Editing a helical minibinder against a TlpA family disulfide reductase

The target was a TlpA family protein disulfide reductase from Flavobacteriia, a relative of the thioredoxins. The binder was a 76-residue minibinder that met it with two helices.

Target sequence, which may be a single domain of the protein: MKKFITTFFLLTFLFPVFSQESEFPDISIPDLNGNRVNIKSLSTEGKPVVLAFWATWCGPCMLELNAINDKMDDWKSETDFKFYAISLDDSKTVGRVQPMVNGKGWEFDILLDTNNDLKRLLNFSTPPFTVIVKDGKILYRHVGYQPGAEDNLYEQIKGVVN

Starting binder sequence: MNEKEKKKELKKLRKELKELQKIYDAVFDTYEALKKAFPDDKEATAALFAFFLKVNAILHKIHDAIDEEIEEVESQ

Predicted structure:
């Protein structure tokens, strides 16, 4: 009986160690005007940086970004953070990014990961993918979207601002 | 493949990507319209969303196959 209790305690203790976190990649990517942005650097300037990865061929991404756009003014009035929607569209589809942003009426900033270098460094397969970065570290990662999940994202943003 | 044949094939494949994007857009618009038709039925809305996710995943596989074919033609 003592041996089972000791083994269970060791397994429980190990799980928290494996959940500690990662450095955000040190790369710069362009916005729609070609101005380059380094997210790691920006995340050290006193407020978190929230990233939402999407593509013009990603229906669930558009649902998420519509929901975020609808709430962005309220969120920004309460909480101080930076937000970027990062397109994974490659050279064959990147031409649709600006027209889609205009047609959806999205007002947040857009960055381009056209070569998918940032996607590969972050080791995720498919958008939607969301991260919160602060002081060069990834504090939150989420794969996928369900309607209403933007409310949990905002709770996570508020949790890291402190 | 000669340059004329390569150019024709790439033009065809890029047109297929454009048509696929129209399907993505139609699927999205259909989902939004059906969601509005059942605003208080959570079971129907969850089933509709699950179906939408599955269709989008299949369209993405088709997109990847077209991308692979374009890259293959470009390498010839």
């Amino acid at each position: 009986m003592k041996k089972f209790i000791t083994t269970f305690f060791l397994l429980t203790f190990l799980f928290p160690v494996f959940s500690q976190e990662s450095e955000f990649p040190d790369i710069s990517i362009p916005d729609l005007n070609g101005n380059r942005v380094n997210i790691k650097s920006l995340s050290t300037e006193g407020k978190p940086v929230v990233l939402a990865f999407w593509a013009t061929w990603c229906g669930p991404c558009m649902l998420e970004l519509n929901a975020i756009n609808d709430k962005m003014d309220d969120w920004k009035s309460e909480t101080d953070f930076k937000f970027y929607a990062i397109s994974l569209d490659d050279s064959k589809t990147v031409g649709r990014v600006q027209p889609m942003v205009n047609g959806k009426g999205w007002e947040f900033d857009i960055l381009l990961d056209t070569n998918n270098d940032l996607k590969r460094l972050l080791n995720f397969s498919t958008p939607p993918f969301t991260v919160i970065v602060k002081d060069g570290k990834i504090l939150y990662r989420h794969v996928g979207y369900q309607p209403g999940a933007e409310d949990n994202l905002y709770e996570q943003i508020k949790g890291v601002v402190n | 493949m000669n340059e004329k044949e390569k150019k024709k094939e790439l033009k065809k494949l890029r047109k297929e990507l454009k048509e696929l994007q129209k399907i993505y857009d139609a699927v999205f618009d259909t989902y939004e319209a059906l969601k509005k038709a059942f605003p208080d039925d959570k079971e129907a809305t969850a089933a509709l969303f699950a179906f939408f996710l599955k269709v989008n995943a299949i369209l993405h596989k088709i997109h990847d196959a077209i991308d692979e074919e374009i890259e293959e033609v470009e390498s010839q």

The site centered on target residues T56 and W57, in a loop, and the largely nonpolar helical surface of G59, P60, M62 and L63. On one flank lay a loop carrying Y145, Q146 and P147, and on the other the charged D90, K92 and R96. All structures and outcomes here were computed predictions, not laboratory measurements. Each round made edits to the baseline, meaning the best design up to that point.

Round 1 paired F28L with I70K, giving a variant predicted to bind far less tightly than the baseline. The binder's F28, in helix 1, had rested against target G59, M62 and L63, while its I70, in helix 2, had lain against target K92. The variant could not be placed reliably on the target. A lysine beside K92 might have been repelled, and leucine offered less surface than phenylalanine, but the effects could not be separated. Both edits were dropped.

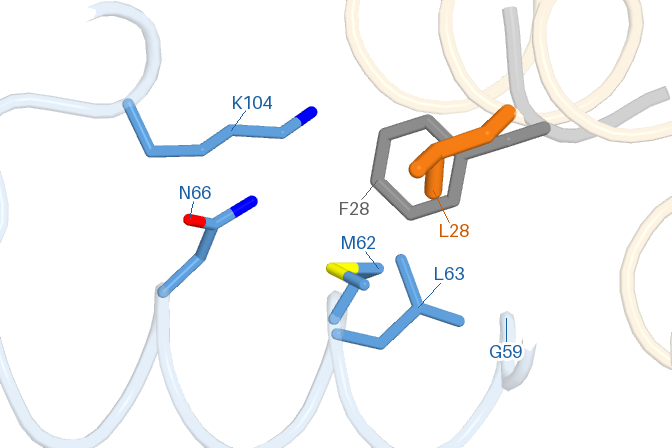
F28L is shown with the old side chain in gray, the new one in orange, and target residues including G59, M62 and L63 in blue. In every panel, a dashed line is a polar contact in that particular model; a bond that most other predictions lack is treated as absent in the text.

In round 2, the F49Y variant performed better against the target than the baseline in the predictions. The binder's F49, in helix 2, had contacted target L63, Q146 and P147. Tyrosine kept those contacts and added a hydrogen bond to the backbone of target Y145. Since tyrosine is phenylalanine with a hydroxyl, the gain probably came from giving that group a partner while preserving the ring's fit. F49Y was carried forward.

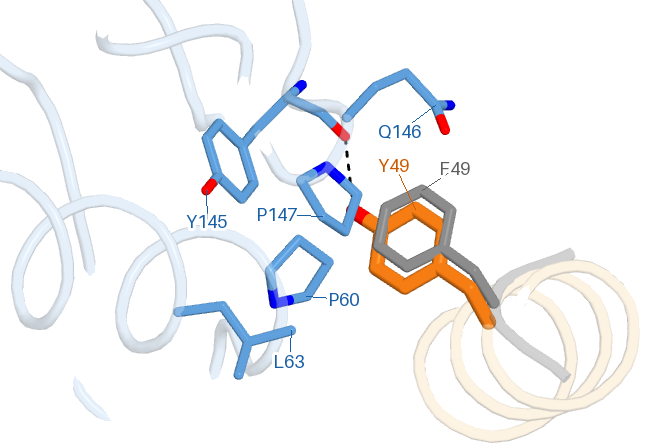
F49Y is shown with target L63, Y145, Q146 and P147.

Consider F28M with N56S, the edits of round 3. Predicted affinity fell far below the baseline's. The binder's F28 had covered target M62 and L63, and its N56, in helix 2, had hydrogen-bonded to the backbone of target G59 while touching P60. No dependable complex emerged. Serine may have been too short to reach that backbone, or flexible methionine a poor substitute for a ring. Neither edit was kept.

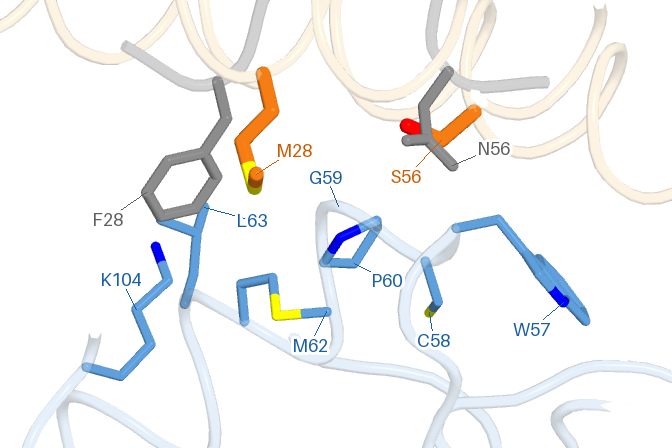
F28M and N56S are shown with target G59, P60, M62 and L63.

Introducing F52Y and S75A in round 4 greatly decreased predicted affinity. Both lay in binder helix 2, where F52 had sat against target G59, P60 and L63 and S75 had made no lasting contact. The variant's position on the target was uncertain. Suspicion fell on F52Y, because burying a hydroxyl without a hydrogen-bond partner is costly, but the pairing left this unproven. The baseline stood.

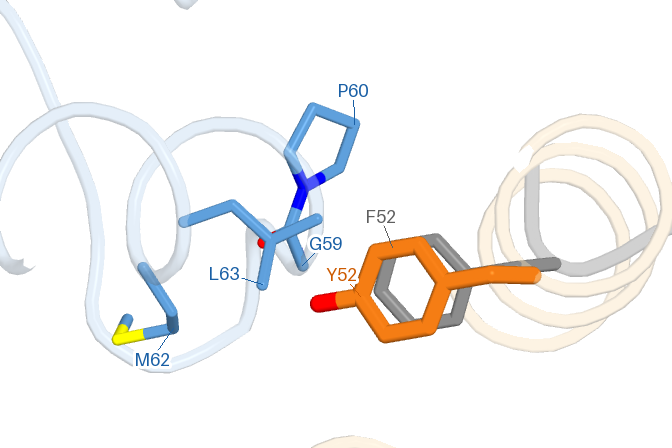
F52Y is shown with target G59, P60, M62 and L63.

Round 5 combined Y24R and F28L, and this variant was expected to bind more tightly than the baseline. In binder helix 1, Y24 had leaned on target W57. Arginine kept that contact and also hydrogen-bonded to the W57 backbone, as its long stem and polar tip allow. The binder's L28 touched target M62 and L63 as F28 had, and its E32 gained contact with L63. The new bond was a plausible source of the gain, though neither edit was isolated. Both were kept, and the tolerance of L28 here shifted suspicion for round 1 toward I70K.

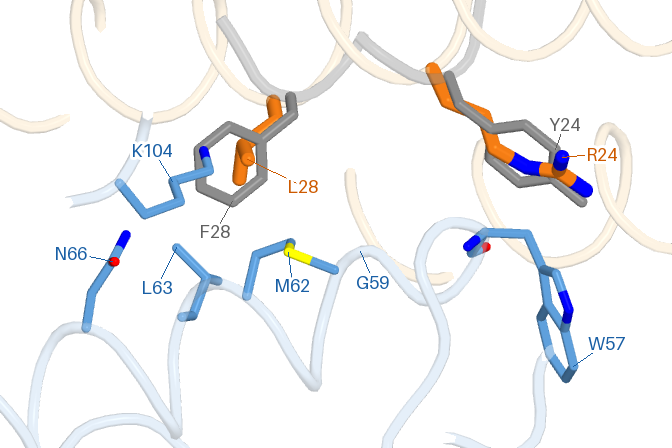
Y24R and F28L are shown with target W57, M62 and L63.

In round 6, the variant with K18D and E71D was predicted to outperform the baseline against the target. The binder's K18, in helix 1, had only grazed target R96, whereas D18 formed a salt bridge with it. In helix 2, E71 had lacked a steady partner, whereas D71 formed a salt bridge with target K92. The first edit reversed a charge to complement the target, and the second shortened an acid, perhaps positioning it better. Their shares of the gain were unknown, and the binder's R24 also came near the like-charged R96. Both edits entered the baseline.

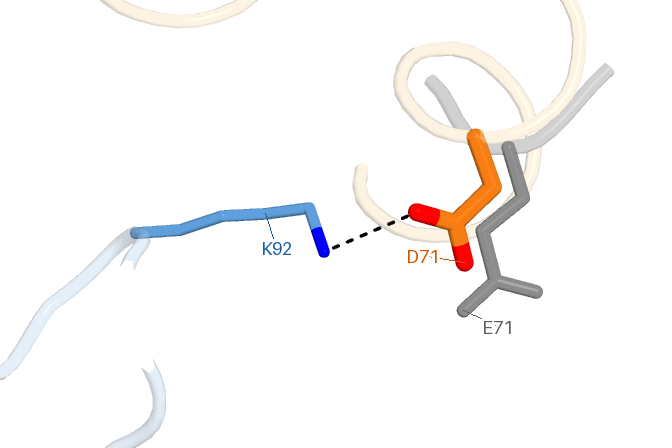
E71D is shown with target K92.

Round 7 brought N2S and Q21F. Relative to the baseline, modelled affinity was sharply lowered. The binder's N2, in a loop, had no consistent contact with the target. Its Q21, in helix 1, had hydrogen-bonded to the backbone of target T56 and lain against R96. No trustworthy bound arrangement was found. Because a phenylalanine side chain cannot make that bond, Q21F was the likelier cause. Both edits were discarded.

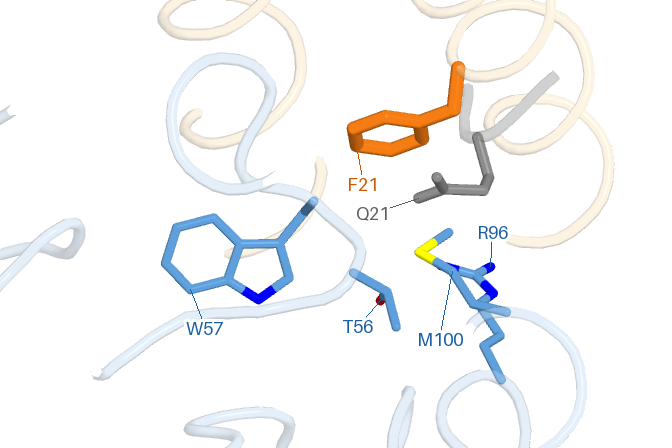
Q21F is shown with target T56, W57, R96 and M100, with the variant overlaid on the earlier design's pose.

Introducing H60D in round 8 left predicted affinity about unchanged. The binder's H60, in helix 2, had rested on target W57, which the smaller aspartate scarcely reached. The like-charge approach between binder R24 and target R96 also disappeared. Either the histidine contact was worth little or the two changes offset each other. The baseline retained H60.

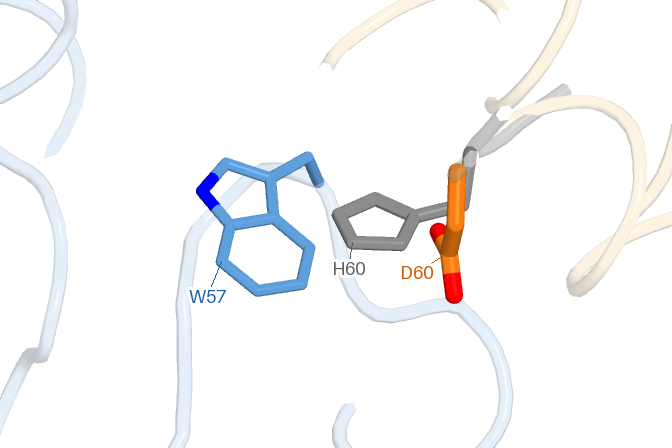
H60D is shown with target W57.

Round 9 joined Q21F to A65E, and the variant was predicted to bind much less tightly than the baseline. The binder's A65, in helix 2, had no regular target contact, while Q21F again removed the amide that bonded to target T56. The complex could not be modelled with confidence. The edit shared with round 7 looked responsible, and neither was kept.

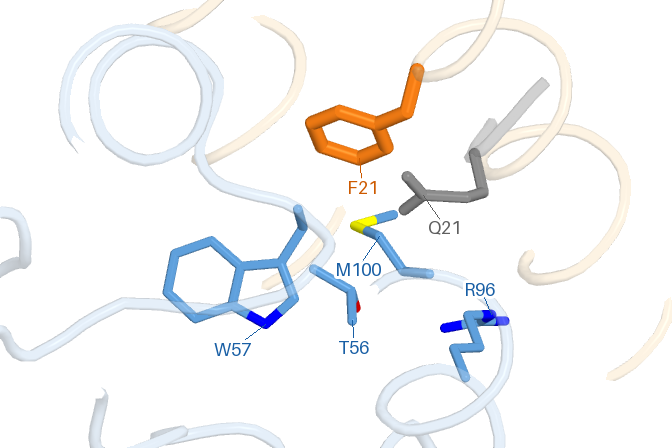
Q21F is shown among target T56, W57, R96 and M100.

In round 10, the variant with R14F and Q21F performed far worse against the target than the baseline in the predictions. The binder's R14, in helix 1, had merely brushed target K92, whereas Q21 had engaged T56 and R96. No clear placement resulted. Any benefit from removing a positive charge near K92 was evidently too small to rescue the pair, and the baseline remained.

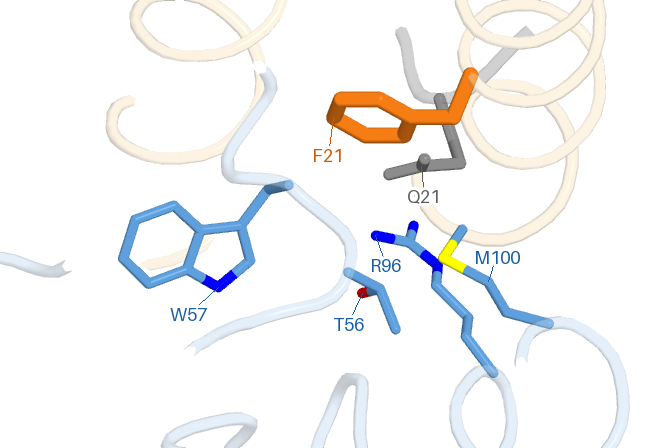
Q21F is shown beside target T56, W57, R96 and M100.

Consider round 11, with D18L and Y49F. Computed affinity dropped far below that of the baseline. The edits removed the binder carboxylate that had paired with target R96 and the hydroxyl that had reached the Y145 backbone, and the variant had no reliable bound position. Since the starting design had been placed on the target with F49, leucine beside R96 may have contributed, though it was never tested alone. D18 and Y49 stayed.

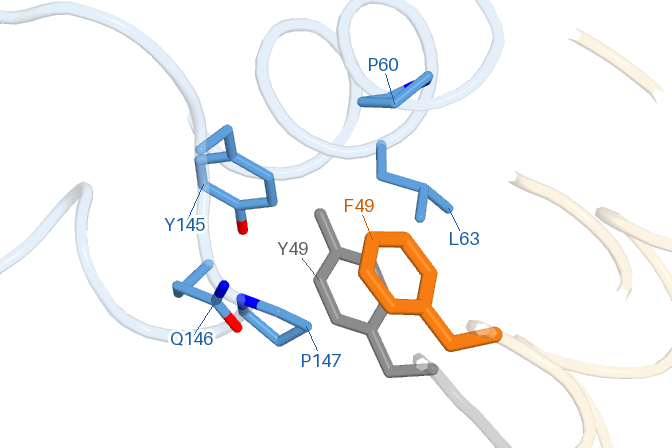
Y49F is shown with target L63, Y145, Q146 and P147, with the variant overlaid on the earlier design's pose.

Introducing Q21F by itself in round 12 greatly decreased predicted affinity. Again no credible complex formed, so this edit was probably sufficient to explain rounds 7, 9 and 10. The binder's glutamine seemed to suit the spot by offering a hydrogen bond to target T56 while fitting against R96. A rigid ring would lose that bond and might also crowd its neighbors. Q21 was retained.

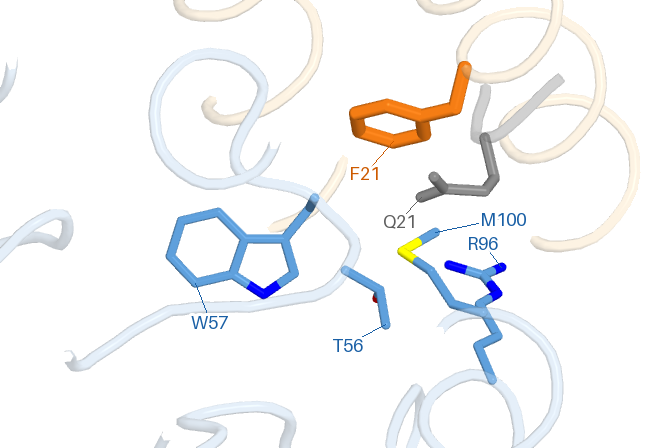
Q21F is shown on the earlier design's pose, near target T56, W57, R96 and M100.

Round 13 paired R14F with F52Y, giving a variant expected to bind far more weakly than the baseline. The binder's R14 had been marginal to the interface, whereas F52 had covered target G59, P60 and L63. The new contacts could not be established. Together with round 4, this suggested that the central patch had no place for an added hydroxyl, although F52Y was not isolated in either round. Both edits were dropped.

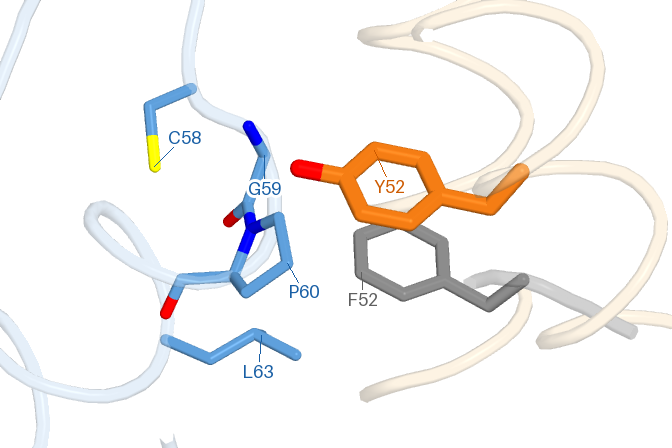
F52Y is shown on the earlier design's pose, near target C58, G59, P60 and L63.

In round 14, the variant with N56G and H63Y was predicted to perform far worse than the baseline. In binder helix 2, glycine gave up the hydrogen bond to target G59 and the contact with P60. Y63 kept the histidine's contact with target W57 and also reached T93. The lost bond, perhaps along with glycine's tendency to loosen helices, may have outweighed that extra contact. This reading also fitted N56S in round 3, but did not clear H63Y. Neither edit was adopted.

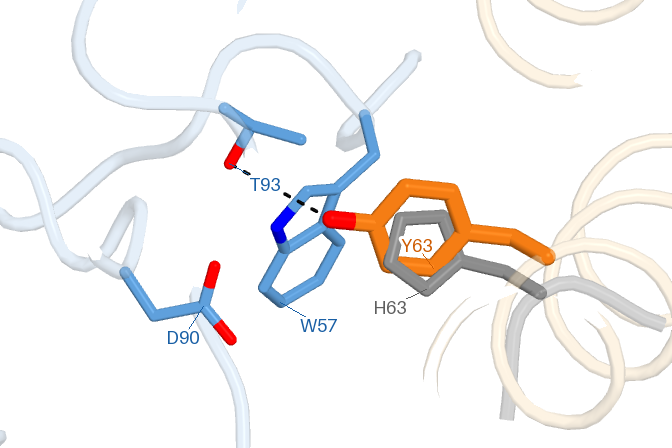
H63Y is shown with target W57, D90 and T93.

Round 15 made the single edit L28F. Relative to the baseline, predicted affinity was neither appreciably raised nor lowered. Both binder side chains lay against target M62 and L63, so this nonpolar surface appeared to accept either shape. That pointed to Y24R as the likelier source of the gain in round 5. The baseline kept L28.

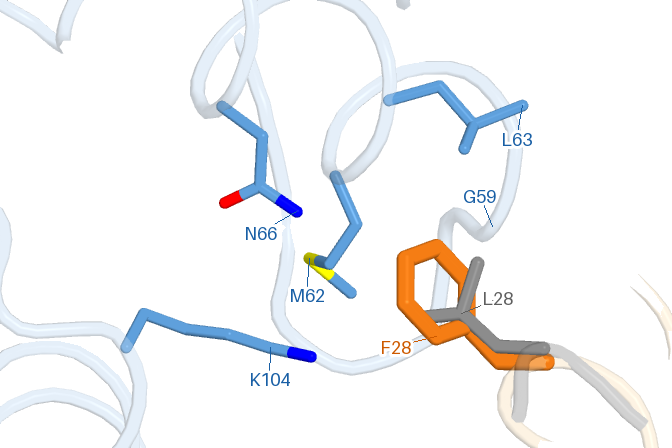
L28F is shown with target G59, M62 and L63.

Introducing Y31L and Y49T in round 16 decreased predicted affinity by a large margin. The binder's Y31, in helix 1, had pressed against target L63, which L31 hardly reached. T49 only skimmed L63 and P147, losing the Q146 contact and the Y145 hydrogen bond. Binder L28 and E32 also lost hold of L63. A new salt bridge from binder D29 to target K104 and a contact from binder L53 to L63 did not compensate. The smaller side chains probably left this end of the site poorly covered, and both edits were rejected.

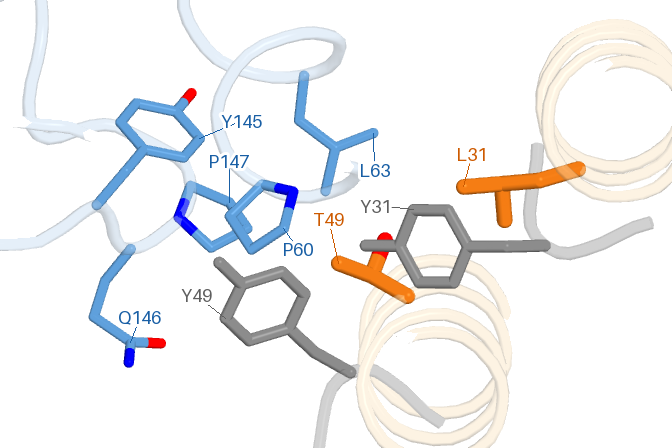
Y31L and Y49T are shown with target L63, Y145, Q146 and P147.

The best design overall was the baseline set in round 6, carrying K18D, Y24R, F28L, F49Y and E71D. It was predicted to bind far better than the starting design, and its interface was modelled with confidence.

Final binder sequence: MNEKEKKKELKKLRKELDELQKIRDAVLDTYEALKKAFPDDKEATAALYAFFLKVNAILHKIHDAIDEEIDEVESQ

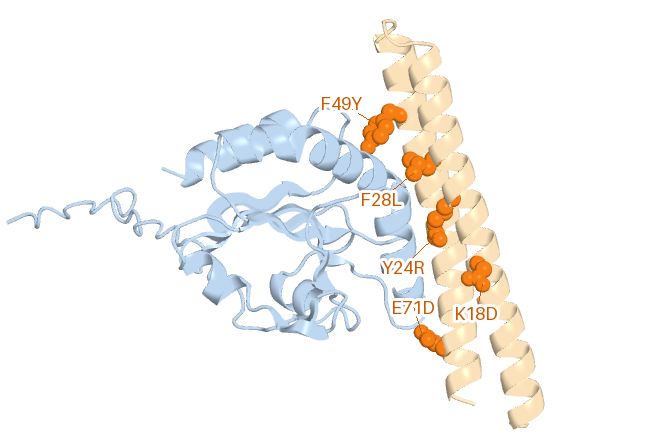
The final complex is shown with the target in pale blue, the binder in pale orange, and side chains that differ from the start as orange spheres.

Against this target, the predictions favored a binder that hydrogen-bonded to exposed backbone: Q21 to target T56, R24 to W57, N56 to G59 and Y49 to Y145. Single edits supported glutamine at 21 and tyrosine at 49, while the case for R24 and N56 rested on paired edits. They also favored covering target P60, M62 and L63 with phenylalanine at binder position 52, large aromatics at 31 and 49, and either leucine or phenylalanine at 28. Aspartates at binder positions 18 and 71 complemented target R96 and K92, and binder position 60 accepted histidine or aspartate.

The clearest thing to avoid in the binder was phenylalanine at 21. With less certainty, the predictions also disfavored a hydroxyl on the ring at 52, shorter side chains at 56, shrinking 31 and 49 together, leucine at 18, and lysine at 70 beside target K92.